The target was a bacterial protein annotated as "Regulatory components of sensory transduction system", possibly just one domain of it.

Its sequence: MSGTDIPESARLTAVADVFDALTMTRPYKPAWSIDDAVRTIVAESGSHFEPRLVELFMDIMPTIRQIKQECDQRENDERNTRQLELRRPSA

The starting antibody Fv, numbered sequentially along each chain: VH: EVQLVESGGGLVQPGGSLRLSCAASGYTFTDYNMHWVRQAPGKGLEWIGGIYPKAGYTIFSPKFKGRFTISADTSKNTAYLQMNSLRAEDTAVYYCAREGRMSSLDYWGQGTLVTVSS VL: DIQMTQSPSSLSASVGDRVTITCRASSSSGIIVLHWYQQKPGKAPKLLIYSTSILQSGVPSRFSGSRSGTDFTLTISSLQPEDFATYYCQQSDVFDDLFTFGQGTKVEIK

Structure prediction before any mutation:
Amino acid sequence: MSGTDIPESARLTAVADVFDALTMTRPYKPAWSIDDAVRTIVAESGSHFEPRLVELFMDIMPTIRQIKQECDQRENDERNTRQLELRRPSA
Amino acid sequence: EVQLVESGGGLVQPGGSLRLSCAASGYTFTDYNMHWVRQAPGKGLEWIGGIYPKAGYTIFSPKFKGRFTISADTSKNTAYLQMNSLRAEDTAVYYCAREGRMSSLDYWGQGTLVTVSS
Amino acid sequence: DIQMTQSPSSLSASVGDRVTITCRASSSSGIIVLHWYQQKPGKAPKLLIYSTSILQSGVPSRFSGSRSGTDFTLTISSLQPEDFATYYCQQSDVFDDLFTFGQGTKVEIK
């Protein structure tokens, strides 16, 4: 029976915040892959995270993977274009 | 293949300074954090700190702040450990190690020995 | 500021024995990612297992890892002559990015 003092949506945000912290590029270290971040979150089911919240997060994971893949491809394409432009001699 | 080669170890008197180098090859140096780990004779592994070479950001074990600094030269694919005010207790083999997946240390150099003795 | 307590500090075993080494984290409040290393005398440590239970490439299947709460376990199912070494766990805390090694477990031939 759900009866925690904190709303479920706020508690799910805590799971998402860890996922974002692991998979986002940070000023002090490189991002982890989605698979490595998911493994870390799942390993904390029943300890740091409530199992139900991990299940809910995993239900939306296919959508998250597609969005992340599309964003990563766009960023790579932009970076590669910039590197090619910088290598071109000024006319 | 990934290779890490430490250098710069040797005999130094107490109070002296020494800079260790870790030359990296076989991967994109700026994509991975690099760490320094030491091991006193007959003792366990002790993490000193690390650097993200792309940004120059460093992190240290609380024990080592103040006397040791970590830097990197991305044009040479090399990380450095600057050790100052050395004491006998700093005698150890010093390793560099690359941070791989999930913060594992997936590649290690061979180590360089620092002996602090009068 | 998570401490890793590794046990035992040393053990003697025969070829073919099952060997179990444990690392215990001092706190359950962080998110702990834990790895195991093997170090032979005069050599650098070598990554064996990362993220509790994933074998690094080239590591024999007799090595396995598991977790129960804050207790992490390395098991060698049938000890071989080349497995006599010192084993270390290493953790990283997702929140503060500090690394900590256990003090090591020396596995010696009986």
């Amino acid at each position: 029976m759900s009866g925690t003092d904190i709303p479920e949506s706020a508690r799910l945000t805590a799971v998402a915040d860890v996922f974002d912290a692991l998979t986002m590029t940070r000023p002090y270290k490189p991002a982890w892959s989605i698979d490595d971040a998911v493994r870390t979150i799942v390993a904390e089911s029943g300890s740091h995270f409530e199992p139900r919240l991990v299940e809910l997060f995993m239900d939306i994971m296919p959508t998250i993977r597609q969005i992340k893949q599309e964003c990563d491809q766009r960023e790579n394409d932009e970076r590669n274009t910039r590197q090619l432009e910088l290598r071109r001699p000024s006319a | 293949e990934v290779q890490l080669v430490e250098s710069g170890g040797g005999l130094v008197q107490p109070g002296g300074s020494l800079r260790l180098s870790c030359a990296a090859s076989g991967y994109t140096f700026t994509d991975y954090n690099m760490h320094w780990v030491r091991q006193a004779p007959g003792k366990g592994l002790e993490w000193i700190g690390g650097i993200y070479p792309k940004a120059g950001y460093t992190i240290f074990s609380p024990k080592f702040k103040g006397r040791f600094t970590i830097s990197a030269d991305t044009s040479k694919n090399t990380a450095y450990l600057q050790m100052n005010s050395l004491r006998a207790e700093d005698t150890a083999v010093y390793y560099c190690a690359r941070e791989g997946r999930m913060s594992s240390l997936d590649y290690w150099g061979q180590g360089t020995l620092v002996t602090v003795s009068s | 500021d998570i401490q890793m307590t590794q046990s035992p500090s040393s053990l003697s075993a025969s070829v073919g024995d099952r060997v179990t080494i444990t690392c215990r984290a001092s706190s359950s409040s962080g998110i702990i990612v834990l790895h195991w290393y093997q170090q032979k005398p005069g050599k650098a440590p070598k990554l064996l297992i990362y993220s509790t239970s994933i074998l690094q490439s080239g590591v024999p299947s007799r090595f396995s890892g598991s977790r129960s709460g804050t207790d992490f376990t390395l098991t060698i199912s049938s000890l071989q002559p080349e497995d006599f070494a010192t084993y270390y766990c290493q953790q990283s805390d997702v929140f503060d990015d500090l690394f900590t090694f256990g003090q090591g477990t020396k596995v010696e031939i009986k």

Every structure and every shift in binding described here came from prediction, not from experiment.

## Round 1: VH Arg101 and VL Ile54

We begin with VH Arg101Ser and VL Ile54Thr, which together ranked lower than the starting design. VH Arg101, in CDR-H3, had formed a salt bridge with target Asp36, while VL Ile54, in CDR-L2, had rested against target Arg39. The smaller replacements hardly reached those helical residues, though VH Met102 picked up target Thr40. Either loss could have mattered, and neither change was kept.

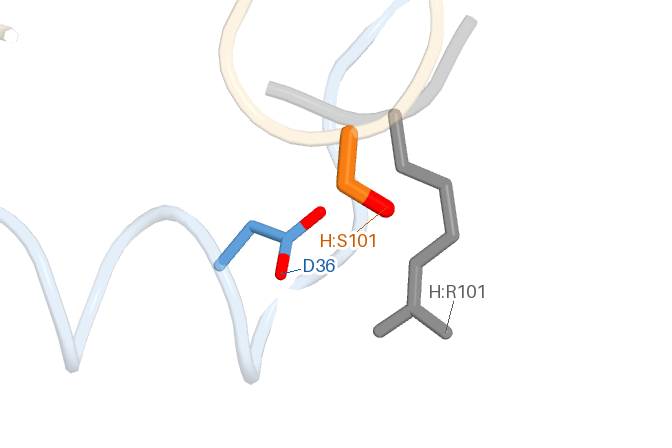
VH Arg101Ser beside target Asp36, with the old side chain gray, the new one orange and target residues blue. These views use one predicted model apiece and draw its polar contacts as dashes; the description keeps to bonds found in a majority of the models.

## Round 2: VH Tyr57 and Met102

With VH Tyr57Asp and VH Met102Gly, the modelled interaction got much weaker. VH Tyr57, in CDR-H2, had leaned on target Tyr28, and VH Met102 had lain across target Trp32, Asp36 and Arg39. The variant could not be placed reliably, so there were no new contacts to inspect. We stayed with the starting design.

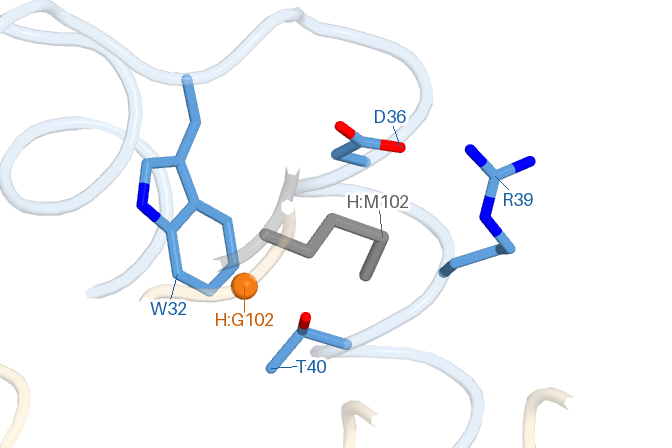
VH Met102Gly with target Trp32, Asp36, Arg39 and Thr40.

## Round 3: VH Asp31

VH Asp31Asn left predicted binding about where it was. This CDR-H1 residue only grazed target Pro30, with or without its charge, suggesting that it contributed little. The change was set aside.

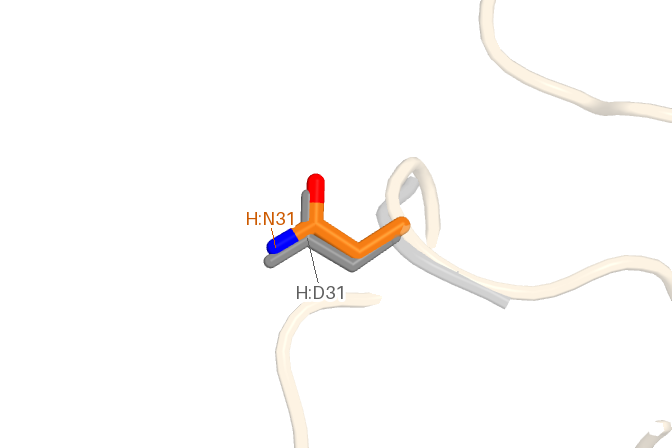
VH Asp31Asn, with no target residue near enough to be drawn.

## Round 4: VH Met102

Next came VH Met102Gly alone, and the predicted effect was strongly negative, with no trustworthy pose. Glycine has no side chain to cover target Trp32, Asp36 and Arg39, and it also loosens a loop. This change was discarded, and it could by itself account for round 2, leaving the effect of VH Tyr57Asp unknown.

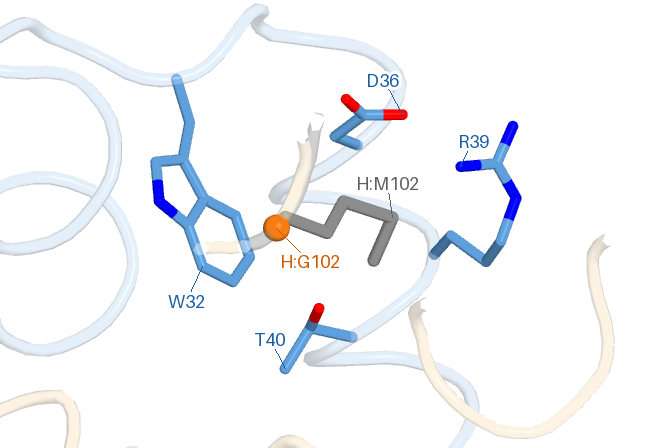
VH Met102Gly shown against target Trp32, Asp36, Arg39 and Thr40.

## Round 5: VH Tyr52 and VL Val33

VH Tyr52Gln with VL Val33Trp ranked far lower and was dropped. The tyrosine, in CDR-H2, had spread along the target loop from Pro27 to Pro30, while the valine, in CDR-L1, had just brushed target Trp32 and Thr40. No dependable complex emerged. Losing a broad ring, crowding in a tryptophan, or both might have been responsible.

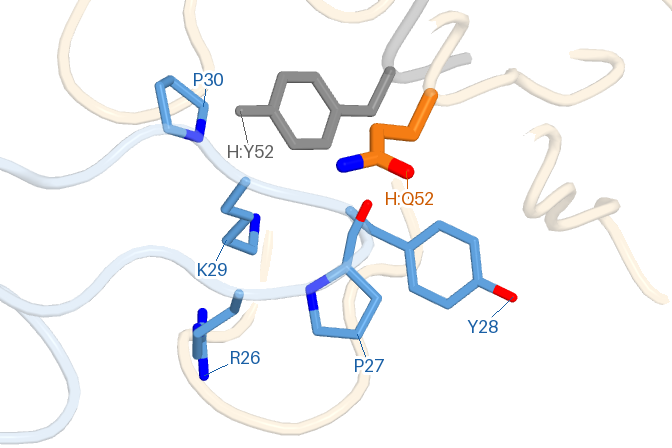
VH Tyr52Gln beside target Arg26, Pro27, Tyr28, Lys29 and Pro30.

## Round 6: VH Ser103

For VH Ser103Asp, the predicted effect was positive. The serine, in CDR-H3, had scarcely met target Trp32, whereas the aspartate formed a salt bridge with target Lys29. VH Glu99 also paired with that lysine, VH Asn33 hydrogen-bonded to the backbone of target Tyr28, and VL Val94 reached target Trp32.

A nearly idle side chain had become a charge partner, which plausibly steadied the target loop against the antibody. This became the best design so far.

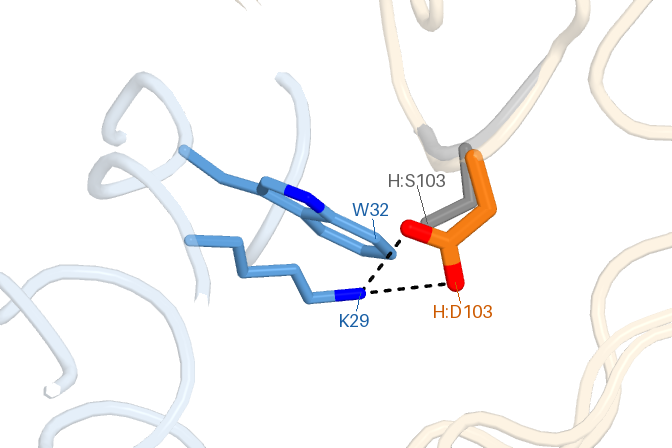
VH Ser103Asp with target Lys29 and Trp32.

## Round 7: VH Met102

VH Met102Lys was predicted to impair binding severely, and we did not keep it. The methionine's contacts with target Trp32, Asp36 and Arg39 gave way to an unreliable pose. Lysine is similarly long and flexible, so length was apparently not enough. Its charge probably suited this partly buried spot poorly, despite the nearby target Asp36.

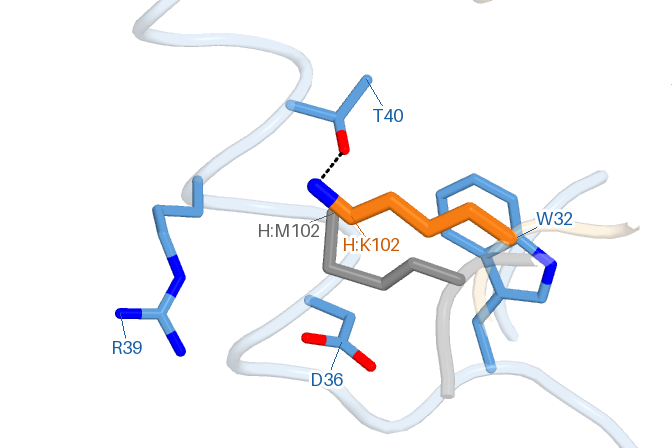
VH Met102Lys among target Trp32, Asp36, Arg39 and Thr40.

## Round 8: VL Val94

VL Val94Pro ranked about level with the best design so far. In CDR-L3, proline preserved the valine's contacts with target Leu22 and Trp32 and added backbone hydrogen bonds to target Arg26 and Lys29. Elsewhere, VL Ser29 and Ile32 made backbone hydrogen bonds to target His48 and Glu44, respectively, and VH Asp103 met target Trp32, while VL Ile31 lost target Phe49. The extra contacts brought no evident benefit, so valine stayed.

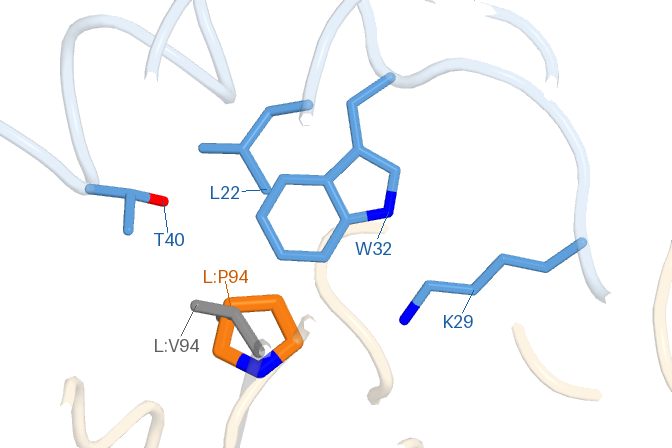
VL Val94Pro with target Leu22, Lys29, Trp32 and Thr40.

## Round 9: VH Met102

With VH Met102Leu, the modelled interaction was essentially unchanged. Leucine still covered target Trp32 and Asp36 but lost Arg39, and VL Val94 gained a backbone hydrogen bond to target Arg26. Set beside glycine and lysine, this suggested that the position needed uncharged, hydrophobic bulk. Methionine remained.

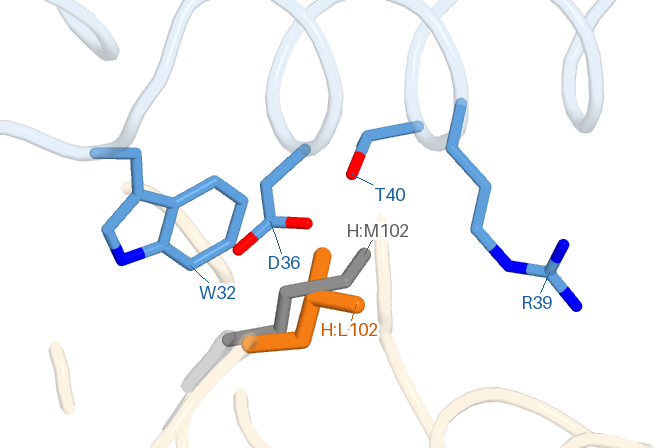
VH Met102Leu next to target Trp32, Asp36, Arg39 and Thr40.

## Round 10: VH Tyr52 and VL Gly30

The pair VH Tyr52Arg and VL Gly30His weakened the modelled interaction. Arginine hydrogen-bonded to the backbone of target Arg26 and still touched Tyr28, but gave up Pro27, Lys29 and Pro30. In CDR-L1, the glycine had skimmed target His48, and histidine found no lasting partner.

VH Asn33 and Glu99 also lost target Lys29, despite small gains elsewhere around target Trp32 and Arg26. Poorer coverage of the loop was a plausible cause, though the histidine could have contributed. Both changes were left behind.

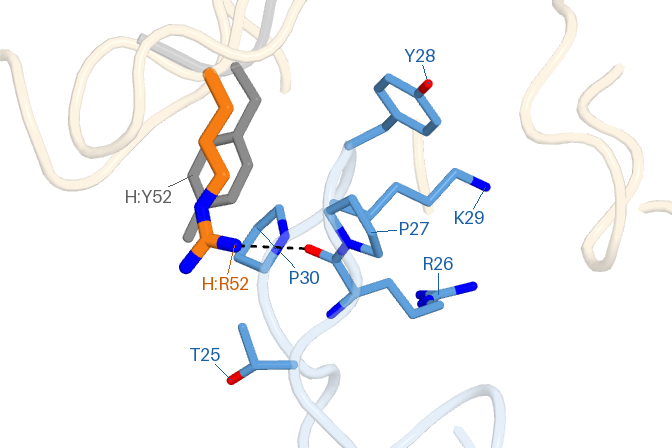
VH Tyr52Arg along the target loop from Thr25 to Pro30.

## Round 11: VH Ala55 and Met102

VH Ala55Asp together with VH Met102Gly ranked far lower and was not retained. The alanine, in CDR-H2, had been at the fringe of target Pro27, and the methionine had covered target Trp32, Asp36 and Arg39. No credible pose remained. Since the glycine had been so damaging alone, we learned little about the aspartate.

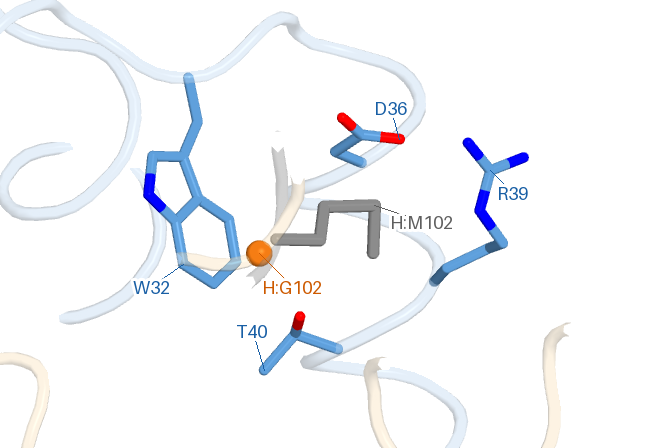
VH Met102Gly near target Trp32, Asp36, Arg39 and Thr40.

## Round 12: VH Tyr57

The predicted effect of VH Tyr57Phe was neutral. In the best design so far, the tyrosine lay against target Pro27 and Tyr28, and phenylalanine did likewise. The hydroxyl seemed dispensable, but removing it offered no advantage, so tyrosine stayed.

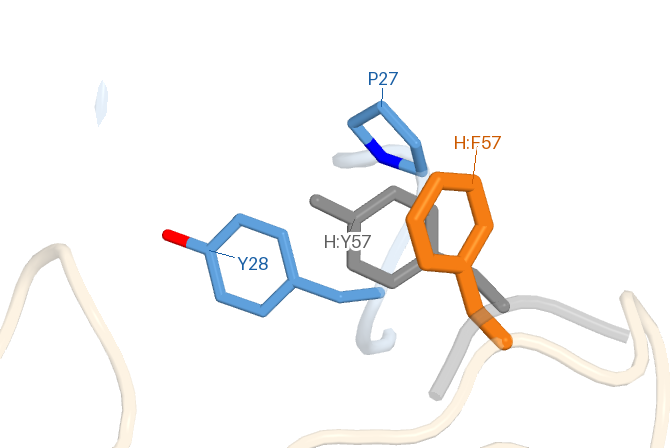
VH Tyr57Phe with target Pro27 and Tyr28.

## Round 13: VL Ser51 and Asp97

Combining VL Ser51Tyr with VL Asp97Leu was predicted to impair binding greatly. The serine, in CDR-L2, had hydrogen-bonded to target Arg39 through both backbone and side chain. Tyrosine lay against target Arg39, Thr40 and Ala43 without those bonds. In CDR-L3, leucine touched target Tyr28 and Lys29 but could not reproduce the aspartate's salt bridge to the lysine.

VH Met102 also lost target Arg39, while VH Asp103 and VL Val33 gained target Trp32. Trading polar bonds for bulk probably caused the drop, though we could not apportion it. The pair was dropped.

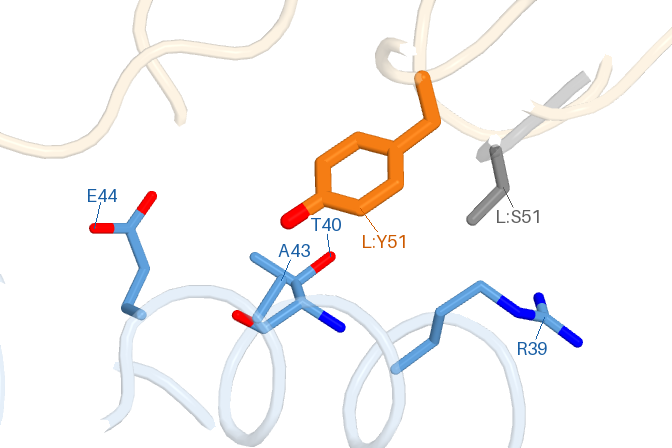
VL Ser51Tyr beside target Arg39, Thr40, Ala43 and Glu44.

## Round 14: VH Tyr57

VH Tyr57Glu made little difference to predicted binding. Glutamate maintained the contacts with target Pro27 and Tyr28, perhaps through its methylene groups. Evidently neither a ring nor a neutral side chain was required here. The change was not adopted.

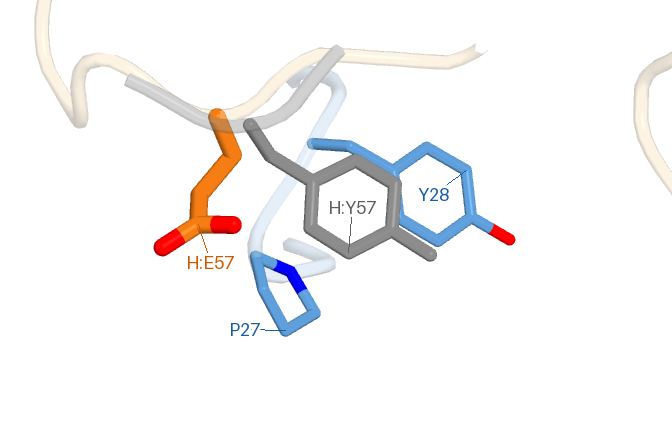
VH Tyr57Glu against target Pro27 and Tyr28.

## Round 15: VL Ser53

VL Ser53Asp ranked much the same as the best design so far. In CDR-L2, a hydrogen bond to target Arg39 became a salt bridge. The cost of stripping water from the new charge may have offset the attraction, so this exchange of one polar contact for another brought no gain. Serine remained.

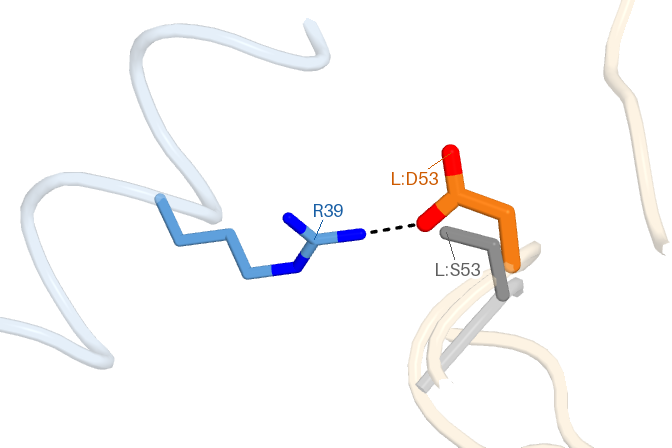
VL Ser53Asp with target Arg39.

## Round 16: VH Tyr52 and VL Ile31

With VH Tyr52Met and VL Ile31Lys, the predicted effect was heavily negative. The tyrosine had covered target Pro27 through Pro30, and the isoleucine, in CDR-L1, had nestled among target Val18, Glu44, His48 and Phe49. The variant could not be positioned with confidence. Losing the ring or putting charge into a largely hydrophobic patch might each explain that, and neither change survived.

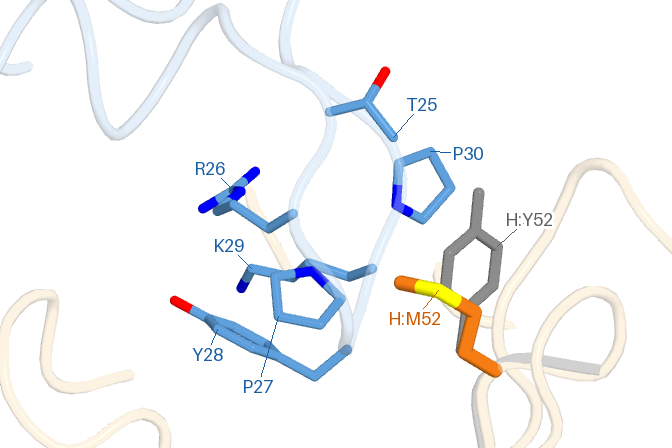
VH Tyr52Met, with the variant laid onto the earlier design's pose, beside target Thr25 through Pro30.

## Round 17: VH Tyr57 and Arg101

VH Tyr57Val plus VH Arg101Asn left the modelled interaction about as strong as before. Valine still met target Pro27 and Tyr28, asparagine gave up the salt bridge to target Asp36, and VL Val94 gained a backbone hydrogen bond to target Arg26. That salt bridge therefore looked dispensable here. This cast suspicion on VL Ile54Thr in round 1, although the background and replacement differed. Neither change was carried forward.

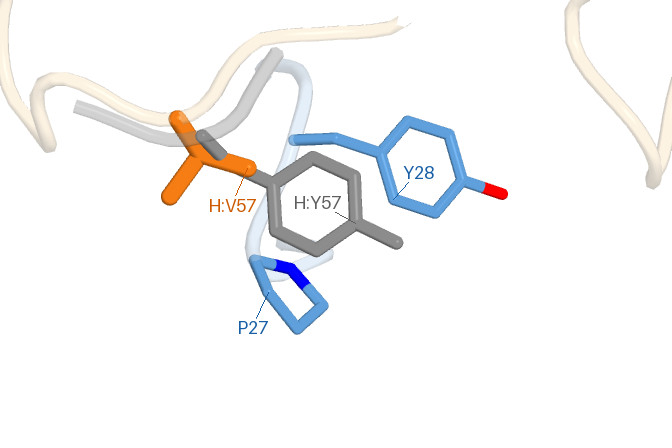
VH Tyr57Val beside target Pro27 and Tyr28.

## Round 18: VH Ala55 and VL Ser29

VH Ala55Phe with VL Ser29Thr was predicted to improve binding. Phenylalanine settled against target Pro27, which alanine had hardly reached, and rings often stack well on proline. In CDR-L1, threonine made a backbone hydrogen bond to target His48, where serine had made only glancing contact.

VH Asp103 gained target Trp32, and VL Ile32 and Val94 made backbone hydrogen bonds to target Glu44 and Arg26, respectively, while VH Glu99 lost its salt bridge to target Lys29. Similar gains had brought no benefit in round 8, making the new ring a tempting explanation, but neither change was tested alone. Both were kept.

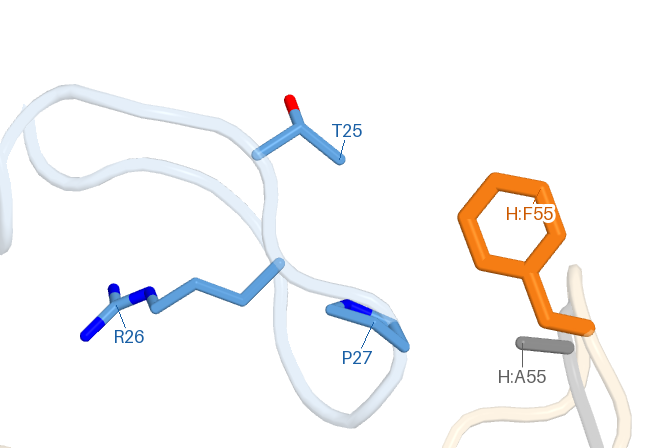
VH Ala55Phe with target Thr25, Arg26 and Pro27.

## What the predictions favored

The best design overall carried VH Ala55Phe, VH Ser103Asp and VL Ser29Thr. It ranked far higher than the start, with moderate confidence in its predicted interface.

Its sequence: VH: EVQLVESGGGLVQPGGSLRLSCAASGYTFTDYNMHWVRQAPGKGLEWIGGIYPKFGYTIFSPKFKGRFTISADTSKNTAYLQMNSLRAEDTAVYYCAREGRMDSLDYWGQGTLVTVSS VL: DIQMTQSPSSLSASVGDRVTITCRASSSTGIIVLHWYQQKPGKAPKLLIYSTSILQSGVPSRFSGSRSGTDFTLTISSLQPEDFATYYCQQSDVFDDLFTFGQGTKVEIK

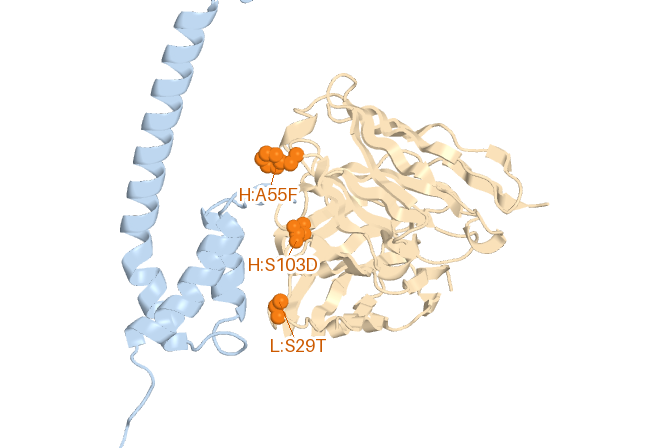
The final complex, with the target pale blue, the binder pale orange and side chains that differ from the start as orange spheres.

The predictions most clearly favored a hydrophobic side chain, methionine or leucine, at VH 102 against target Trp32, and an aspartate at VH 103 facing target Lys29. They also favored aromatic cover for the target loop from Pro27 to Pro30, with tyrosine at VH 52 and possibly phenylalanine at VH 55, although that evidence came entirely from paired changes.

With the same caveat, they favored keeping a small hydrogen-bonding residue at VL 51 and isoleucine at VL 54 beside target Arg39, an acid at VL 97 for target Lys29, and hydrophobic VL Ile31 near target Val18 and His48. There was more freedom at VH 31, 57 and perhaps 101, and at VL 53 and 94.

Above all, the predictions argued against glycine or lysine at VH 102 and, less directly, against replacing VH Tyr52 or trading the polar bonds to target Arg39 and Lys29 for bulk. The modelled gains came when the core contacts were preserved and underused positions found a partner.